# Changing a minibinder against an XRE family transcriptional regulator

The target is an XRE family transcriptional regulator from Eubacteriales.

Target sequence: MELRNPIEKQPDDPEKKGNNGMTEKVSTQELWGKLFKANAVEDYLDAAGDCQLPEFTEYIKALCSEKGENAENVIRRGNIESSYGHRLFKGTRKPSRDTVLKLAFGLEMDSDGAQQLLKVARVTALHPRVKRDAVIAYCLYHHKSFTEVQQLLYDNNLPTIGEKT

Starting binder: QTRFERDLARFEDAYNAMQRRMSELDPIEEANDEADEATRRARAAEEERNRAGLKFYRHLRETGDASGLDAMIAFLAQ

Predicted complex (target, then binder):
Amino acid sequence: MELRNPIEKQPDDPEKKGNNGMTEKVSTQELWGKLFKANAVEDYLDAAGDCQLPEFTEYIKALCSEKGENAENVIRRGNIESSYGHRLFKGTRKPSRDTVLKLAFGLEMDSDGAQQLLKVARVTALHPRVKRDAVIAYCLYHHKSFTEVQQLLYDNNLPTIGEKT
Amino acid sequence: QTRFERDLARFEDAYNAMQRRMSELDPIEEANDEADEATRRARAAEEERNRAGLKFYRHLRETGDASGLDAMIAFLAQ
């Protein structure tokens, strides 16, 4: 049964927002309200099954399947070492935040997609009040390459992706 | 210009290959609370290549000057 994720959510009105979105279009504020109105946490959990974040490994495998992408190509485009990258797709390793960002570039995500990926990975989202994050989000939004984001970070004296600081 | 685009592609291939090699260190450091000295030296060497590479890339992009490109590719591949 489709819970509170109406496939044809009123995109509304003003204009057709060809949106997808489903899980991200469900208000987190609404979920907080439902959670705190519940008489027992189990009542919320039983009702919120469709609102749970997916497991990271299953999520990236599903993205590859939906896009018709080979995991090897995603790993290579993200500049992740091949053996380590395949272990990420098998679920035997939890990635660091910068590895998740590399995957976002390898998956050719925009800023919204990268934010969802970070959320599913349980690492800190990109925040525009942090200069490094702003540069990265800008590059994702404008579909810049991995080399381009590294150049912009370097030019602005910010740690490059994958750099230990 | 076509030559300029080929020079950029050659640099980008070498830079991205170096970045893939540098990521070998990620799981080692992620699995350990403190990396041993050999891992720290390897990381420092890759980060030096990263910064030298990006400095060269800025110059190549801004001026089209590919002098030293073969040497930079070799340096990134060390």

All structures and binding effects here are model predictions, and experiments might show something different.

## Trial 1: E12→F + R20→I + E29→V

On the binder's first helix, E12 rests against target T147, R20 touches target R76 and hydrogen-bonds to target N79, and E29 grazes target K164. Predicted binding is greatly reduced from the start, and the variant cannot be placed reliably. Losing the arginine's hydrogen bond may contribute, but no change is isolated.

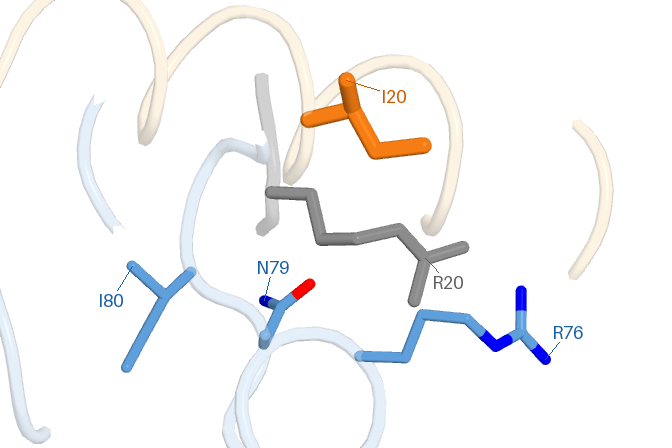
R20→I near target R76, N79 and I80, with the old side chain gray, the new one orange and target residues blue. Here and below, any dashes link polar atoms that lie close in one sampled model; the description keeps to bonds found in a majority of the models.

## Trial 2: R20→D + S23→F + E47→H

Binder R20 bonds to target N79, while binder S23 meets target I80 and the E81 backbone. On the binder's second helix, E47 contacts target E163 and K164. The combination is predicted to be very harmful, leaving no dependable structure. Phenylalanine may be too bulky for the serine's site and cannot replace its hydrogen bond.

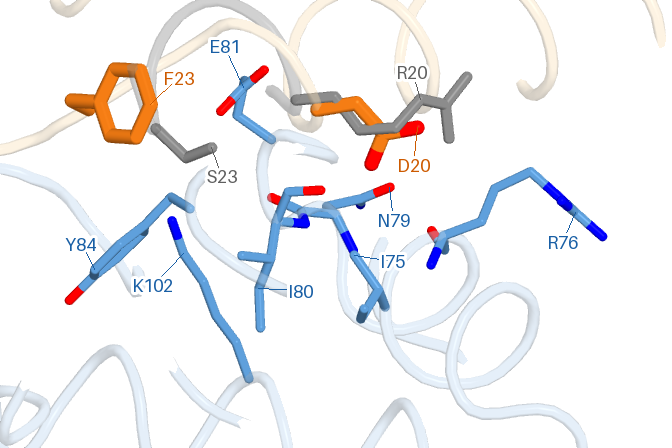
S23→F + R20→D laid onto the earlier pose, near target R76, N79, I80 and E81.

## Trial 3: E12→T + K55→I

Binder E12 touches target T147, and binder K55, on the second helix, lies against target Y154. The variant comes out far behind in the prediction, with its placement uncertain. Both new residues are beta-branched and could weaken the helices, though their effects cannot be separated.

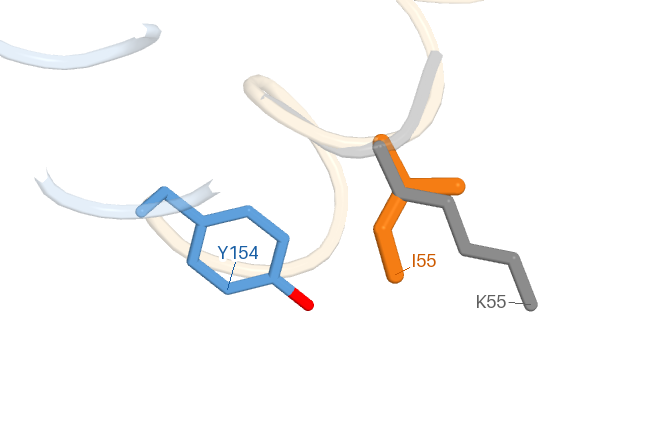
K55→I beside target Y154.

## Trial 4: Q19→H + R20→S + E47→D

Binder Q19 sits against target N79 and F146, R20 against target R76 and N79, and E47 against target E163 and K164. Predicted binding is reduced. The binder shifts: its D47 keeps the same partners, but its H19 retains only target F146 and its S20 hardly reaches the surface. A looser hold on target N79 is a plausible cause.

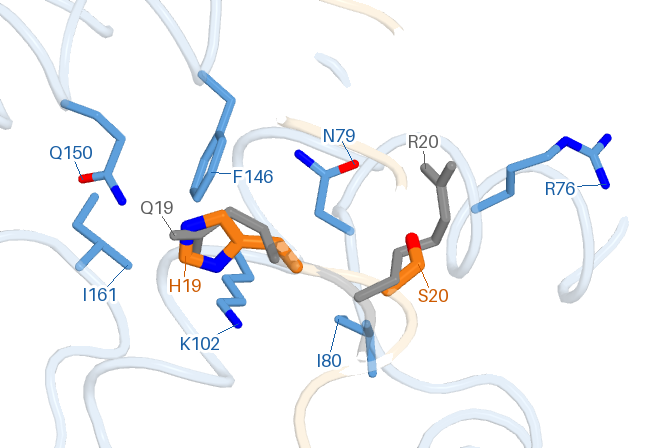
Q19→H + R20→S near target R76, N79 and F146.

## Trial 5: M22→F + K55→R + Y57→R

On the binder's first helix, M22 brushes target G162 and E163. On its second, K55 meets target Y154, and Y57 meets target T147 and Q151. Predicted binding is improved, making this the best design so far.

Both arginines keep the earlier partners, binder R57 adds a hydrogen bond to target Q151, and binder F22 stays peripheral. Binder E24 also trades a repulsive neighbor, target E81, for a salt bridge with target K102. Either polar gain could explain the result.

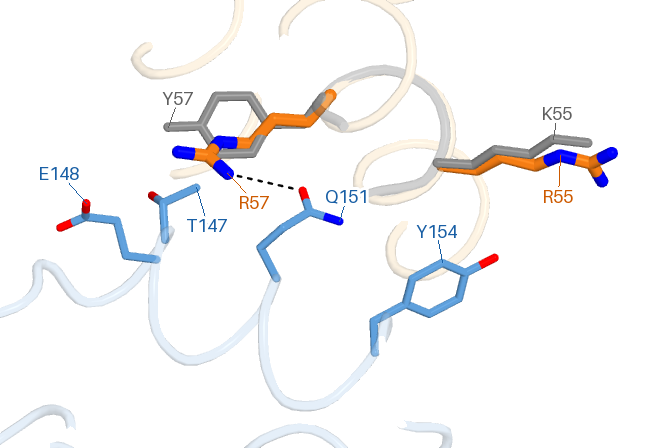
Y57→R + K55→R with target T147, Q151 and Y154.

## Trial 6: Y15→K + R58→Q

Binder Y15, on the first helix, covers target T147 and Q150, and binder R58, on the second, forms a salt bridge with target D155. The pair of changes is predicted to be strongly deleterious. No reliable complex emerges, perhaps because an aromatic surface and a charge pair disappear together.

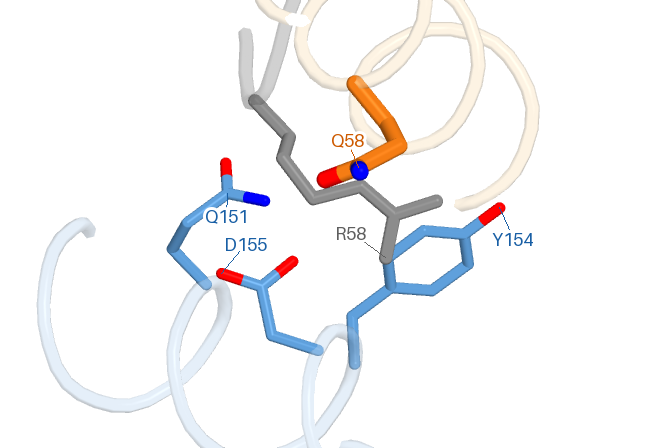
R58→Q near target Q151, Y154 and D155.

## Trial 7: Q19→V + P27→E + E46→F

Binder Q19 contacts target N79 and F146, while P27, within the binder's first helix, only skims target K94. Binder E46, on the second helix, has no lasting partner. This variant comes out ahead in the prediction and becomes the best design so far.

In a shifted pose, binder V19 keeps both neighbors, E27 touches target Y84 and pairs with target R93, and F46 lies over target G162 and E163. The added charge pair, the aromatic contact and the removal of a helix-straining proline may all help.

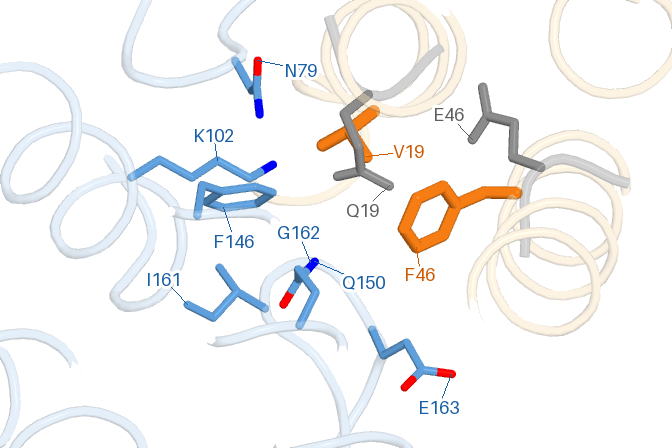
Q19→V + E46→F with target N79, F146, G162 and E163.

## Trial 8: N16→I + F46→L + R57→M

Binder N16, on the first helix, hydrogen-bonds to target N79 and T147. Binder F46 covers target G162 and E163, and binder R57 bonds to target Q151. Predicted binding is sharply reduced. The binder's I16 and M57 still touch the target but lose those bonds, and its L46 makes no steady contact. Hydrophobic bulk alone seems a poor substitute for polar partners and a flat ring.

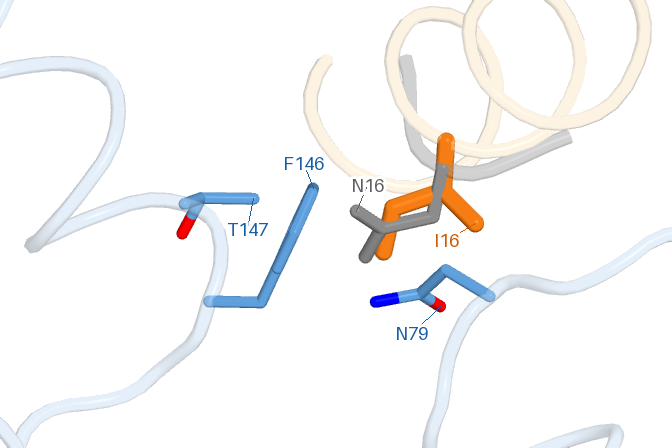
N16→I among target N79, F146 and T147.

## Trial 9: E30→N + N50→Q + L54→A

Binder E30, late in the first helix, touches target S96. On the binder's second helix, N50 hydrogen-bonds to target T160 and L54 nestles among target Q150, Q151 and Y154. These changes are predicted to be very harmful, and the binding geometry is unresolved. Alanine probably leaves the leucine's space underfilled, though the other changes may matter too.

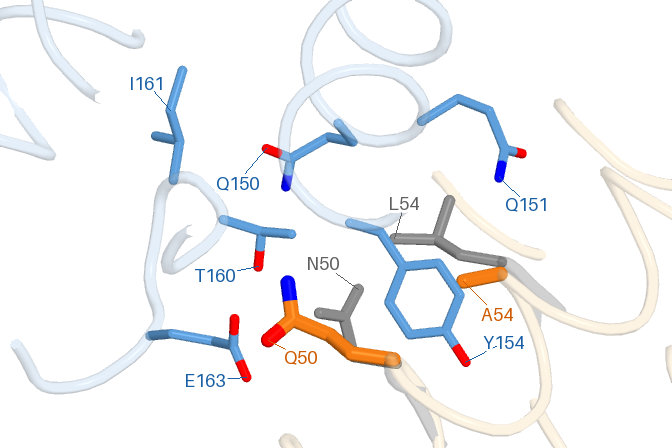
L54→A + N50→Q laid onto the earlier pose, near target Q150, Y154 and T160.

## Trial 10: N16→Y + V19→H + E27→L

Binder N16 bonds to target N79 and T147, V19 contacts target N79 and F146, and E27 pairs with target R93. The variant falls far behind in the prediction. Binder H19 gains hydrogen bonds to target Q150 and the I161 backbone, but binder Y16 and R20 make none to target N79, and binder L27 cannot form a salt bridge. The polar losses apparently outweigh the gains.

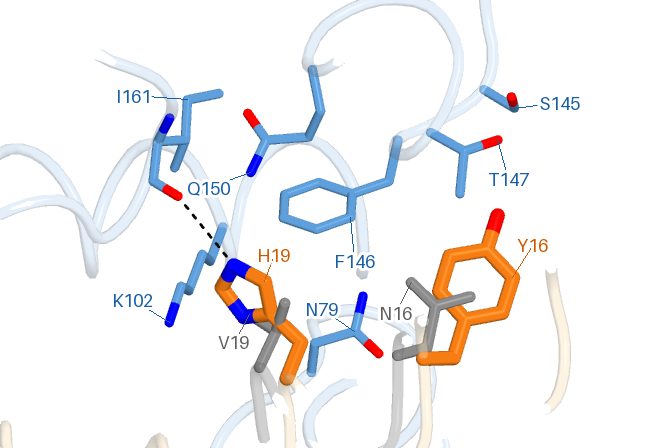
V19→H + N16→Y near target N79, F146, Q150 and I161.

## Trial 11: S23→V + E30→I + L54→Y

Binder S23 bonds to the backbone of target E81, E30 meets target S96, and L54 fits against target Q150, Q151 and Y154. The set is predicted to be highly deleterious. Without a trustworthy pose the reason is tentative: valine lacks the serine's hydroxyl, and tyrosine may crowd the leucine's site.

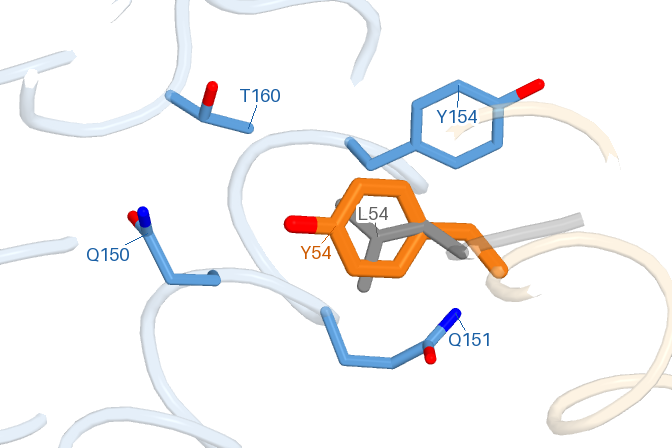
L54→Y beside target Q150, Q151, Y154 and T160.

## Trial 12: F4→L + E48→R

Neither F4, on the binder's first helix, nor E48, on its second, contacts the target steadily. The changes are predicted to be beneficial, and both join the best design so far. The new residues also lack lasting target contacts. Elsewhere, target T147 gains a hydrogen bond with binder E12 and loses contact with binder Y15, which does not clearly explain the improvement.

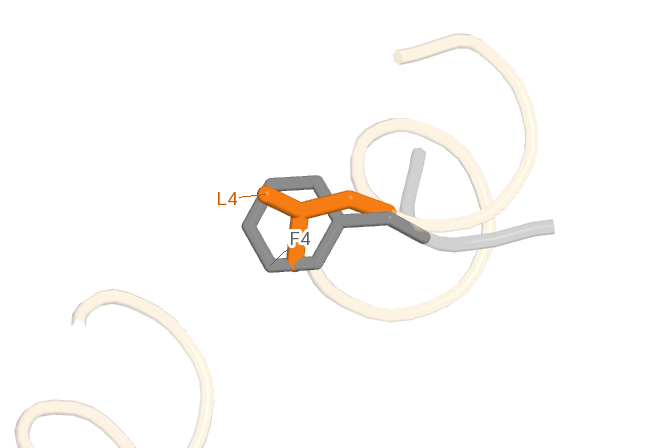
F4→L, with no target residue close enough to draw.

## Trial 13: E12→S + I28→E

Binder E12 hydrogen-bonds to target T147, while I28, on the same helix, has no regular target partner. Predicted binding is essentially unchanged, and the changes are not kept. Binder S12 still touches target T147 without the bond, and the backbone of binder E28 bonds to target K164. The lost bond may be dispensable, or gains elsewhere may offset it.

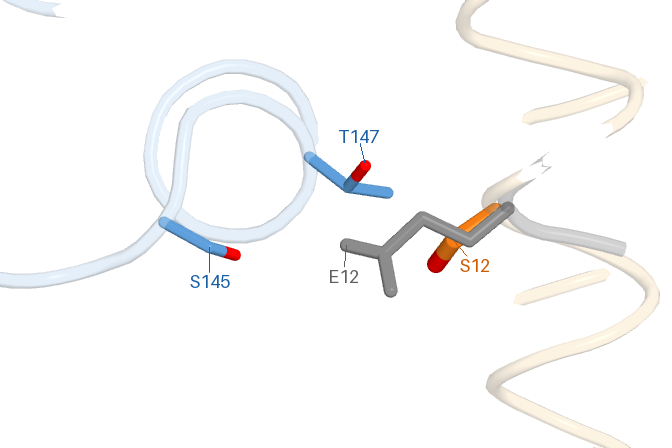
E12→S near target S145 and T147.

## Trial 14: E34→D + R43→K + F46→Y

Binder E34 sits in a loop without steady target contact. On the binder's second helix, R43 bonds to the backbone of target G162 and touches target K164, while F46 covers target G162 and E163. Predicted binding is greatly reduced, with no credible pose. The changes are conservative, so this target loop may be sensitive to arginine's exact reach or to an added hydroxyl.

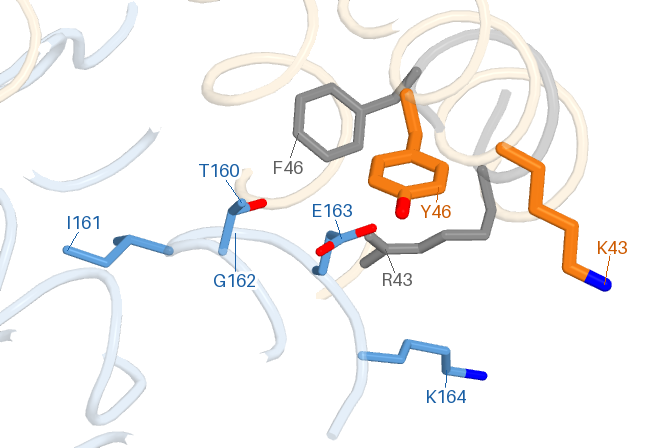
F46→Y + R43→K laid onto the earlier pose, along target T160 to K164.

## Trial 15: S23→G + F46→G + R55→K

Binder S23 contacts target I80 and E81, F46 overlies target G162 and E163, and R55 leans on target Y154. The result comes out far behind in the prediction. Binder K55 preserves its contact, but the glycines offer the target almost nothing. Lost surface and more flexible helices are the likely costs.

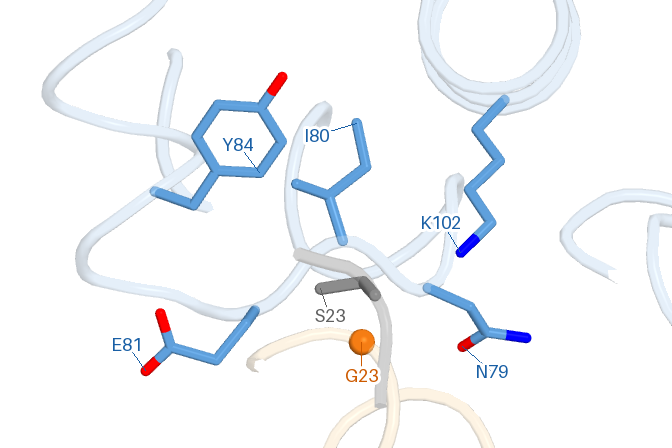
S23→G near target I80, E81 and Y84.

## Trial 16: E24→N + F46→R

Binder E24, on the first helix, now touches target Y84 and forms salt bridges with target R87 and R93. Binder F46 rests on target G162 and E163. Together the changes are predicted to be very harmful. Binder N24 only grazes target E81, and binder R46 takes over the bond to target G162 from binder R43. The charge pairs and ring contact thus seem to be lost for little return.

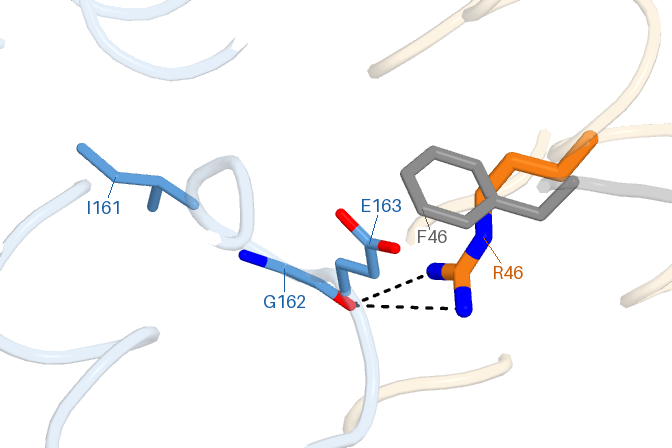
F46→R beside target I161, G162 and E163.

## The final design

The best design overall comes from trial 12 and carries F4→L + Q19→V + M22→F + P27→E + E46→F + E48→R + K55→R + Y57→R. Its predicted binding is greatly improved over the start, and its interface is modelled with confidence.

Final sequence: QTRLERDLARFEDAYNAMVRRFSELDEIEEANDEADEATRRARAAFERRNRAGLRFRRHLRETGDASGLDAMIAFLAQ

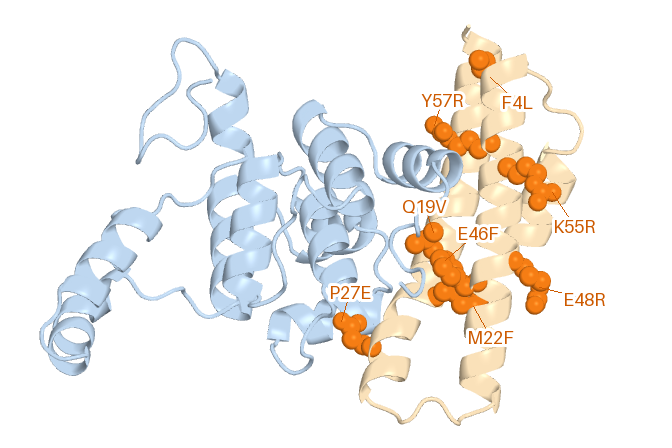
The final complex, with the target pale blue, the binder pale orange and side chains that differ from the start as orange spheres.

## What this target wants from a binder

Every trial combines changes, so preferences at single positions are inferences. On the binder's first helix, the predictions favor hydrogen-bonding N16 and R20 around target N79, aromatic Y15 against target Q150, compact V19 beside target F146, and small, polar S23 at the backbone of target E81. Acidic side chains at binder positions 24 and 27 suit the patch around target Y84, R87 and R93.

On the binder's second helix, they favor long, basic R43, aromatic F46 and polar N50 along the target loop from T160 to K164. A medium-sized hydrophobic residue, binder L54, fits among target Q150, Q151 and Y154. Arginines at binder positions 55, 57 and 58 meet target Y154, Q151 and D155, respectively.

The predictions disfavor combinations that remove hydrogen bonds to target N79, neutralize salt bridges, resize binder positions 23 or 54, or replace binder F46, even with tyrosine.